# Tuning a minibinder against a RatA family toxin

The starting design is a 69-residue minibinder that lays two helices against a type II toxin-antitoxin system RatA family toxin from Rhodospirillales. Every structure and outcome here is computed rather than measured.

Target: MTTHRETRFVLVPTEHLFDLVNDVERYPSYLSLWRSAHVYEREESGYYTDQEIGLGPIRESFRTHTIFERPSSIDVTSIDPLFKRFHIRWDFTTVRSGTRVVIALTWAVHSRLLQHAIDAALPMTTKRMVVAFEEEARRLRPRSVGSQASPAEKS

Starting design: NEELSEEEREEIERKEKLLEKLLKELKEEFEEYKKNNGDGGGDEIVEEYESAFDFFKILLYMLMEMRKQ

Backbone model:
Amino acid sequence: MTTHRETRFVLVPTEHLFDLVNDVERYPSYLSLWRSAHVYEREESGYYTDQEIGLGPIRESFRTHTIFERPSSIDVTSIDPLFKRFHIRWDFTTVRSGTRVVIALTWAVHSRLLQHAIDAALPMTTKRMVVAFEEEARRLRPRSVGSQASPAEKS
Amino acid sequence: NEELSEEEREEIERKEKLLEKLLKELKEEFEEYKKNNGDGGGDEIVEEYESAFDFFKILLYMLMEMRKQ
């Protein structure tokens, strides 16, 4: 069983970012890996999903159960037999001009080889996913003047 | 607007090579499983291997796409 945790600061309002991450059925519209996403059995603070990701002829379907508390937290678990354990915890906290996002992933699979591969790749691919959410959140909300060809852009 | 540093690109390449090696080993493990369990091997176990292969390939693809950016 492996756990990975990271923190990011995103210049988007907390509720906006929370709602974007929690709107799983929209993922295919801006995450190119996603083929489809269907939410079912919606309750006040939870739902189930059927999702499909794909690359050309390769397709992988998976199911999740989500419990959330708007706008502060989302807990996602896998209910597929591939995983002994798969859990993502999102924590959203309002700070000054944006949101602090803490993401904690826990995973375990039956195959030792797959476990090693996920341990090697998942942290980096998670960072890409968070960037994609941030970019979409900014696309849907105008930011201040683009004079921000600013020094921070060149770090 | 920033490109990956040379160091970041090399790290991604190392991870790609690791995943390729692990995928090859998983394929060998599956062939051995099939040889030892012939007819009547559990359909569920075969499905788990097949999902694992697809997941490996997706991870590998994501790393390759990251390296291109």

The binder's first helix runs along the target's helical surface from Leu113 to Met124. Its second helix shares that surface and also reaches the target's strand residues Ile53, Leu55, Ile58 and Glu60. Each trial makes substitutions in the current lead, initially this design.

## Trial 1

How do L19P and Y61F affect predicted recognition of the target?

Result: Recognition suffers badly. In the lead, Leu19 rests on the target's Ala117 and Tyr61 on its Leu55. The variant has no reliable pose. Proline probably disrupts the first helix, though losing the tyrosine hydroxyl may also matter.

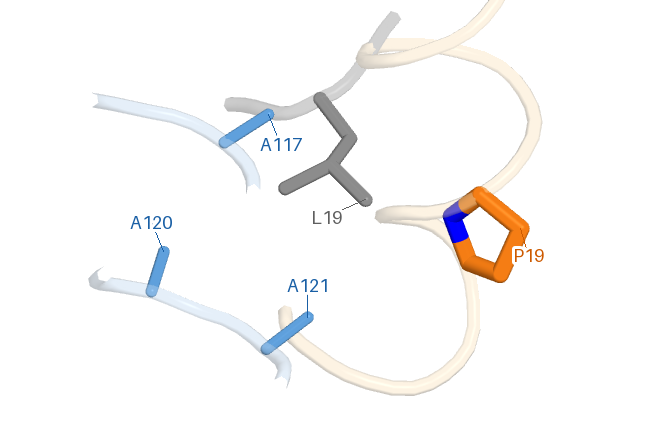
L19P, overlaid on the earlier pose near target Ala117, Ala120 and Ala121, with the old side chain gray, the new one orange and target residues blue. Dashes in these pictures mark polar contacts in a single prediction; the discussion ignores those that don't recur across predictions.

## Trial 2

With S51A, F55E and Y61I, would you expect a stronger or weaker binder?

Result: Much weaker, the prediction says, with no dependable pose. Alanine cannot keep Ser51's hydrogen bond to target Glu60, and glutamate puts charge where Phe55 meets target Leu114. Either could hurt, as could shrinking Tyr61.

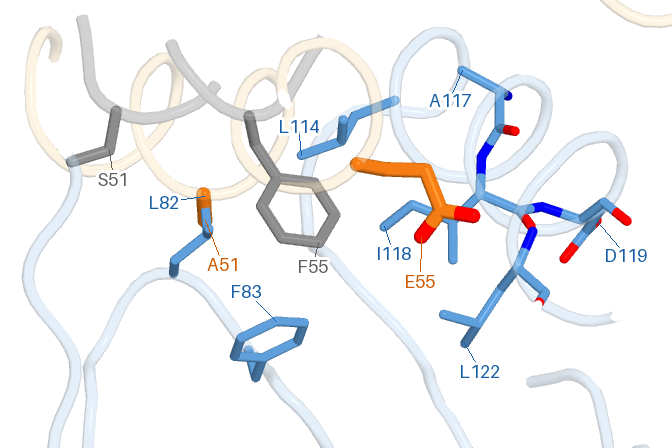
F55E and S51A, overlaid on the earlier pose near target Leu82, Phe83 and Leu114.

## Trial 3

Do L18D, I58M and Y61N weaken or strengthen predicted binding?

Result: They weaken it greatly, leaving the pose uncertain. The binder's Leu18 only grazes target Ala120, but its Ile58 and Tyr61 both cover target Leu55. Disturbing that nonpolar cover is one possible cause.

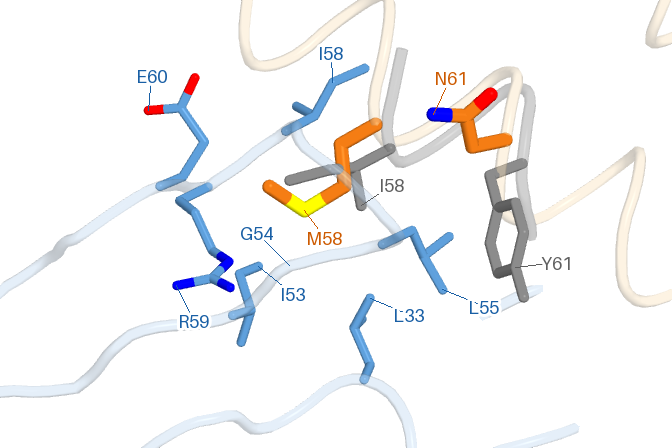
I58M and Y61N near target Leu33, Ile53, Leu55 and Ile58.

## Trial 4

If we make E25R and Y61W, do we lose predicted affinity?

Result: Yes, it falls, and the binder cannot be placed reliably. One substitution reverses the charge beside target Leu113, and the other enlarges the ring on target Leu55. Their effects cannot be separated.

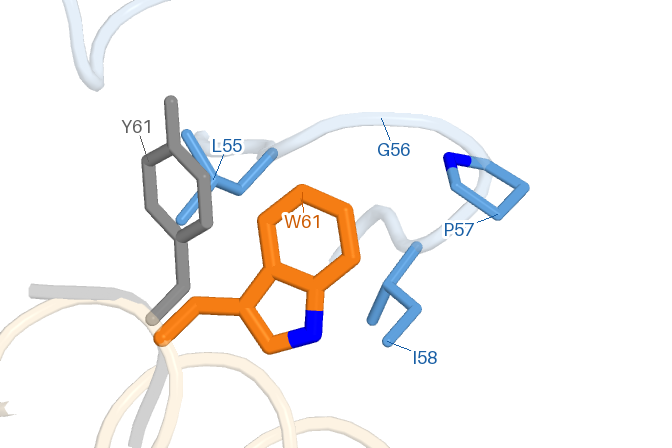
Y61W near target Leu55, Pro57 and Ile58.

## Trial 5

What does I58F do to predicted recognition?

Result: Recognition improves greatly. On the second helix, isoleucine touches the target's Leu33, Ile53, Leu55 and Ile58, whereas phenylalanine lies against Ile53, Ile58 and Glu60. The binder's Met62 picks up target Leu55, while Ser51 and Asp54 lose their contacts with target Glu60. The broad ring seems to suit this strand surface. The variant becomes the current lead.

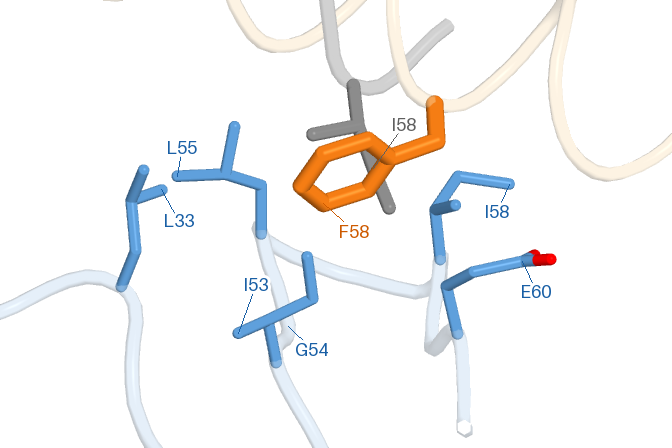
I58F among target Ile53, Leu55, Ile58 and Glu60.

## Trial 6

Would you expect A52F, M66Q and Q69Y to give a stronger or weaker binder?

Result: Far weaker in the model, with no convincing pose. Phenylalanine adds bulk where Ala52 skims target Leu82 and Leu114. Glutamine makes Met66's spot on target Met124, Thr125 and Arg128 more polar, and tyrosine replaces Gln69, which hydrogen-bonds to that arginine. Any could be responsible.

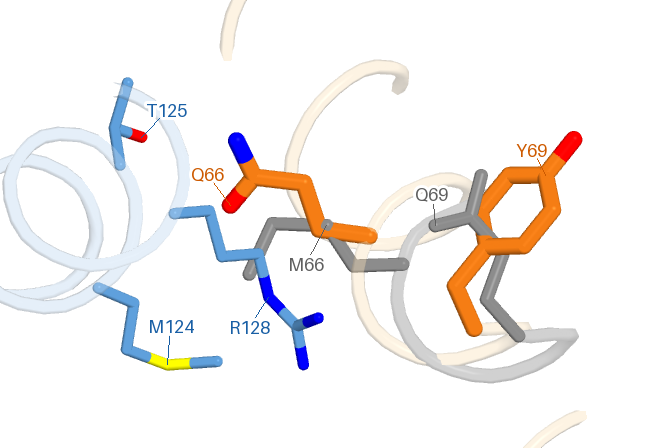
M66Q and Q69Y near target Met124, Thr125 and Arg128.

## Trial 7

Do S51R and A52S weaken or strengthen modelled binding?

Result: They strengthen it. Ser51 only brushes target Leu82, but arginine lies against it and forms salt bridges with target Glu60 and Asp80. Ser52, like the alanine, makes only glancing contact. Charge pairing is the likely explanation, although the arginine is not tested alone. Both substitutions enter the current lead.

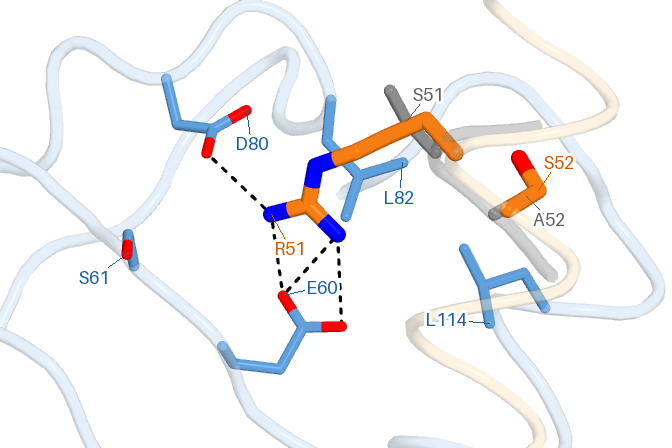
S51R and A52S near target Glu60, Asp80 and Leu82.

## Trial 8

If we make E3P, do we lose predicted affinity?

Result: No, it is kept. Neither residue makes lasting target contact from the binder's opening loop, which may explain the tolerance. The lead is unchanged.

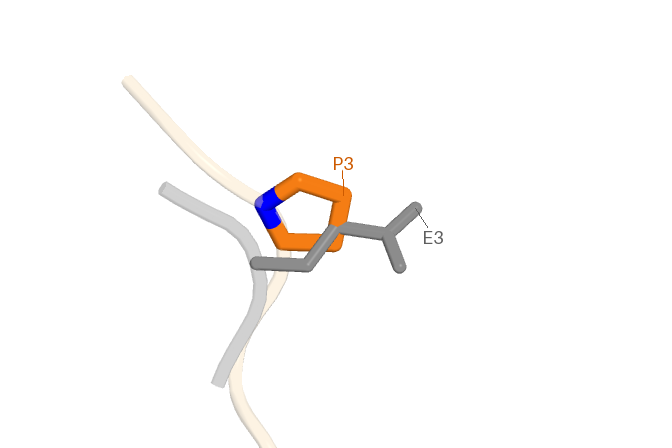
E3P, with no target residue close enough to draw.

## Trial 9

How does L4F affect predicted recognition?

Result: It looks essentially the same. Leucine in the opening loop grazes target Arg128, and phenylalanine settles against it. This peripheral contact apparently adds little, and the lead keeps Leu4.

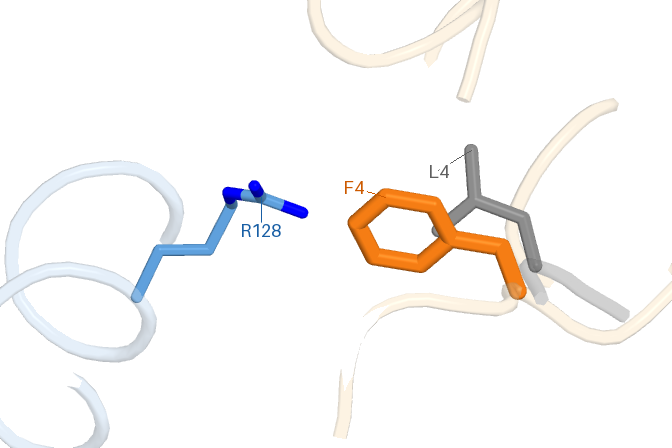
L4F beside target Arg128.

## Trial 10

With K15M, would you expect a stronger or weaker binder?

Result: Weaker, as computed. From the first helix, Lys15 donates a hydrogen bond to the backbone of target Ala120. Methionine cannot, and rests on target Met124 instead, while the binder's Phe55 loses target Phe83. The nonpolar contact seems a poor trade for the hydrogen bond.

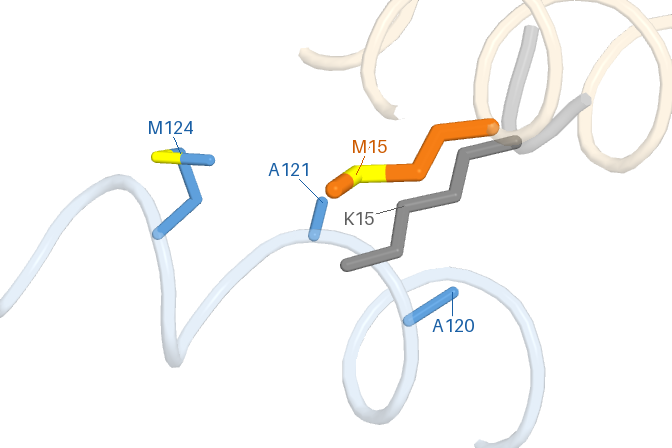
K15M near target Ala120, Ala121 and Met124.

## Trial 11

Do L26P, F56Y and Y61R weaken or strengthen predicted binding?

Result: They weaken it severely, and no trustworthy pose emerges. In the lead, Leu26 and Phe56 share target Leu113, while Tyr61 covers target Leu55, Pro57 and Ile58. A proline within a helix, an added hydroxyl and a new charge could each upset these nonpolar contacts.

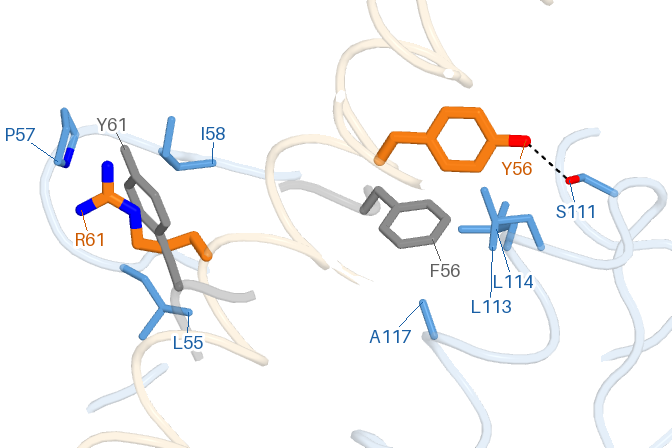
F56Y and Y61R near target Leu55, Ile58, Leu113 and Leu114.

## Trial 12

If we make L26V, do we lose predicted affinity?

Result: Yes, it falls sharply, and the pose becomes uncertain. Leu26 reaches target Leu113 from the first helix. Valine is shorter and less favorable in helices, so lost reach or a less stable fold may be the cause.

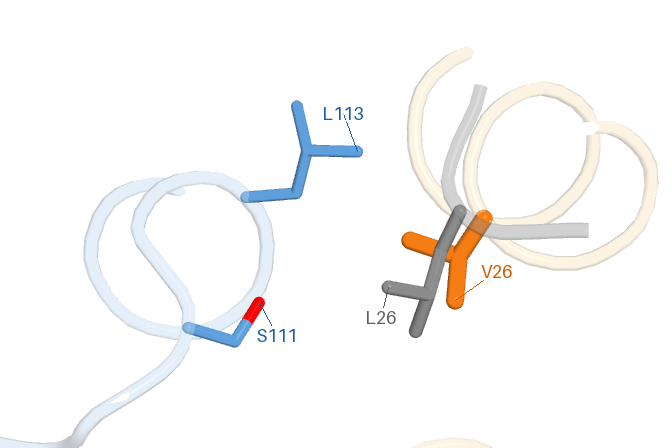
L26V near target Ser111 and Leu113.

## Trial 13

What do F55R, L59Q and M66Y do to predicted recognition?

Result: Recognition suffers heavily, with no reliable placement. The lead's Phe55 sits among target Leu82, Phe83, Leu114 and Ile118, its Leu59 on Ala117 and Ile118, and its Met66 on Met124 and Arg128. Polar groups probably suit this largely oily surface poorly, but no single substitution can be blamed.

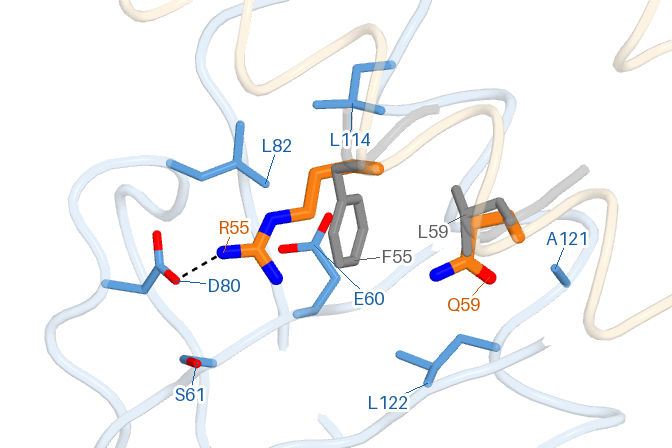
F55R and L59Q near target Leu82, Leu114 and Ala121.

## Trial 14

Would you expect F58K to give a stronger or weaker binder?

Result: Weaker, by prediction. Lysine gains a salt bridge with target Glu60 and a hydrogen bond to the backbone of target Arg59, but gives up the ring's contacts with target Leu33 and Ile53. The binder's Asp54 now sits near the like-charged Glu60, and Arg51 leaves target Leu82. Nonpolar coverage appears more valuable here than the new polar bonds.

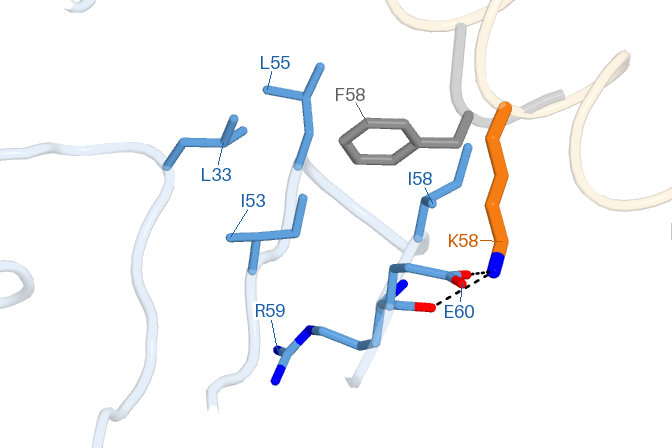
F58K near target Ile53, Ile58, Arg59 and Glu60.

## Trial 15

Does F55H weaken or strengthen modelled binding?

Result: It weakens it greatly. Histidine hydrogen-bonds to target Glu60 and keeps Leu82 and Leu114, but no longer touches Phe83 or Ile118. The binder's Arg51 also loses its salt bridges and its hold on Leu82. This pocket seems to need a nonpolar ring, consistent with the earlier variants carrying glutamate or arginine here.

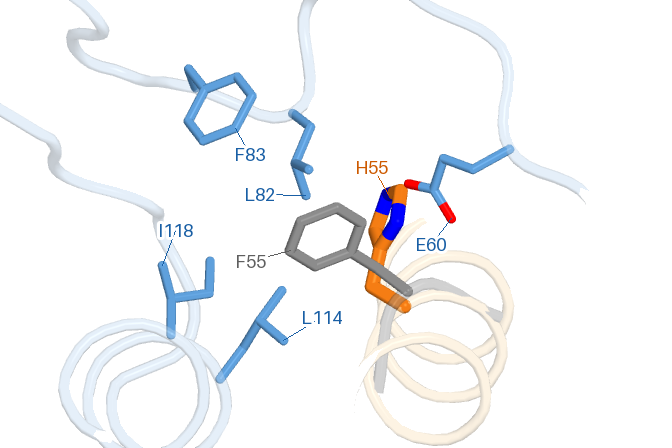
F55H among target Glu60, Leu82, Phe83, Leu114 and Ile118.

## Trial 16

If we make E3P, F56I and M62V, do we lose predicted affinity?

Result: No, we gain it. On the second helix, Ile56 keeps phenylalanine's contacts with target Leu114 and Ala117 but releases Leu113. Val62 holds target Thr125 and exchanges Leu55 for Leu33. The binder's Leu19 gains target Ala121, while Leu59 loses Ala117. Pro3 makes no steady contact and was neutral alone, so the smaller side chains may improve the fit, singly or together. All three enter the current lead.

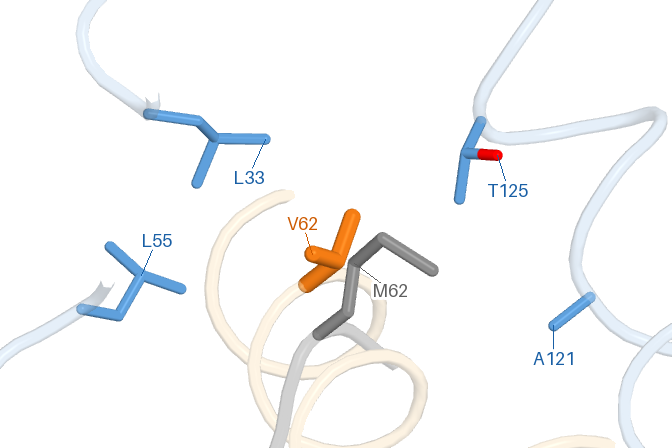
M62V near target Leu33, Leu55, Ala121 and Thr125.

## Trial 17

How does M66I affect predicted recognition?

Result: It looks essentially the same. Isoleucine keeps methionine's contacts with target Met124 and Arg128 but loses Thr125. The binder's Gln69 gains a hydrogen bond to Arg128, while Leu19 loses target Ala121. These shifts may offset one another, and the lead keeps Met66.

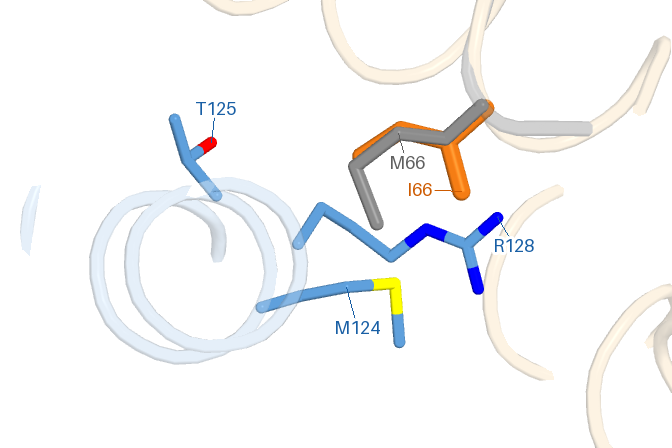
M66I near target Met124, Thr125 and Arg128.

## What this target wants

The best design comes from trial 16 and carries E3P, S51R, A52S, F56I, I58F and M62V. It has a confidently modelled interface and is predicted to bind far better than the start.

Final design: NEPLSEEEREEIERKEKLLEKLLKELKEEFEEYKKNNGDGGGDEIVEEYERSFDFIKFLLYVLMEMRKQ

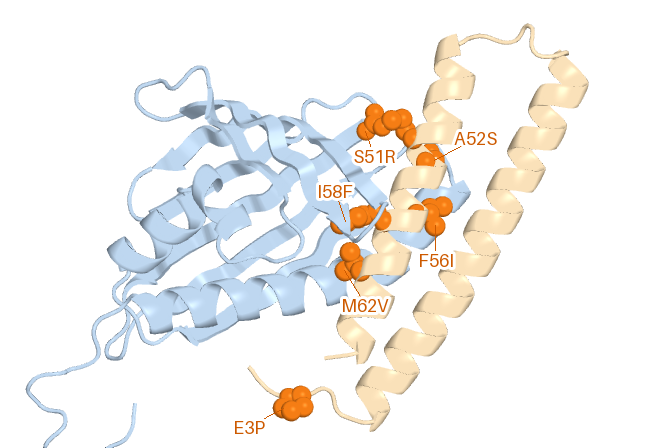
The final complex, with the target pale blue, the binder pale orange and side chains that differ from the start as orange spheres.

The predictions favor a nonpolar core on the binder's second helix. Phe55 fills the pocket lined by target Leu82, Phe83, Leu114 and Ile118, and Phe58 covers the target's strands. Compact Ile56 and Val62 work as a pair, and position 66 accepts methionine or isoleucine. Binder Leu19, Leu59 and Tyr61 look worth keeping, though they are only ever changed alongside other residues.

Around that core, the models favor Leu26 against target Leu113, Lys15 bonding to the backbone of target Ala120, and Arg51, introduced with Ser52, pairing with target Glu60 and Asp80. The opening loop appears tolerant.

The predictions argue against shortening Leu26, removing Lys15's hydrogen bond and, less directly, placing proline within the first helix. They also disfavor trading the rings at 55 and 58 for polar side chains, even ones that make new bonds to the target.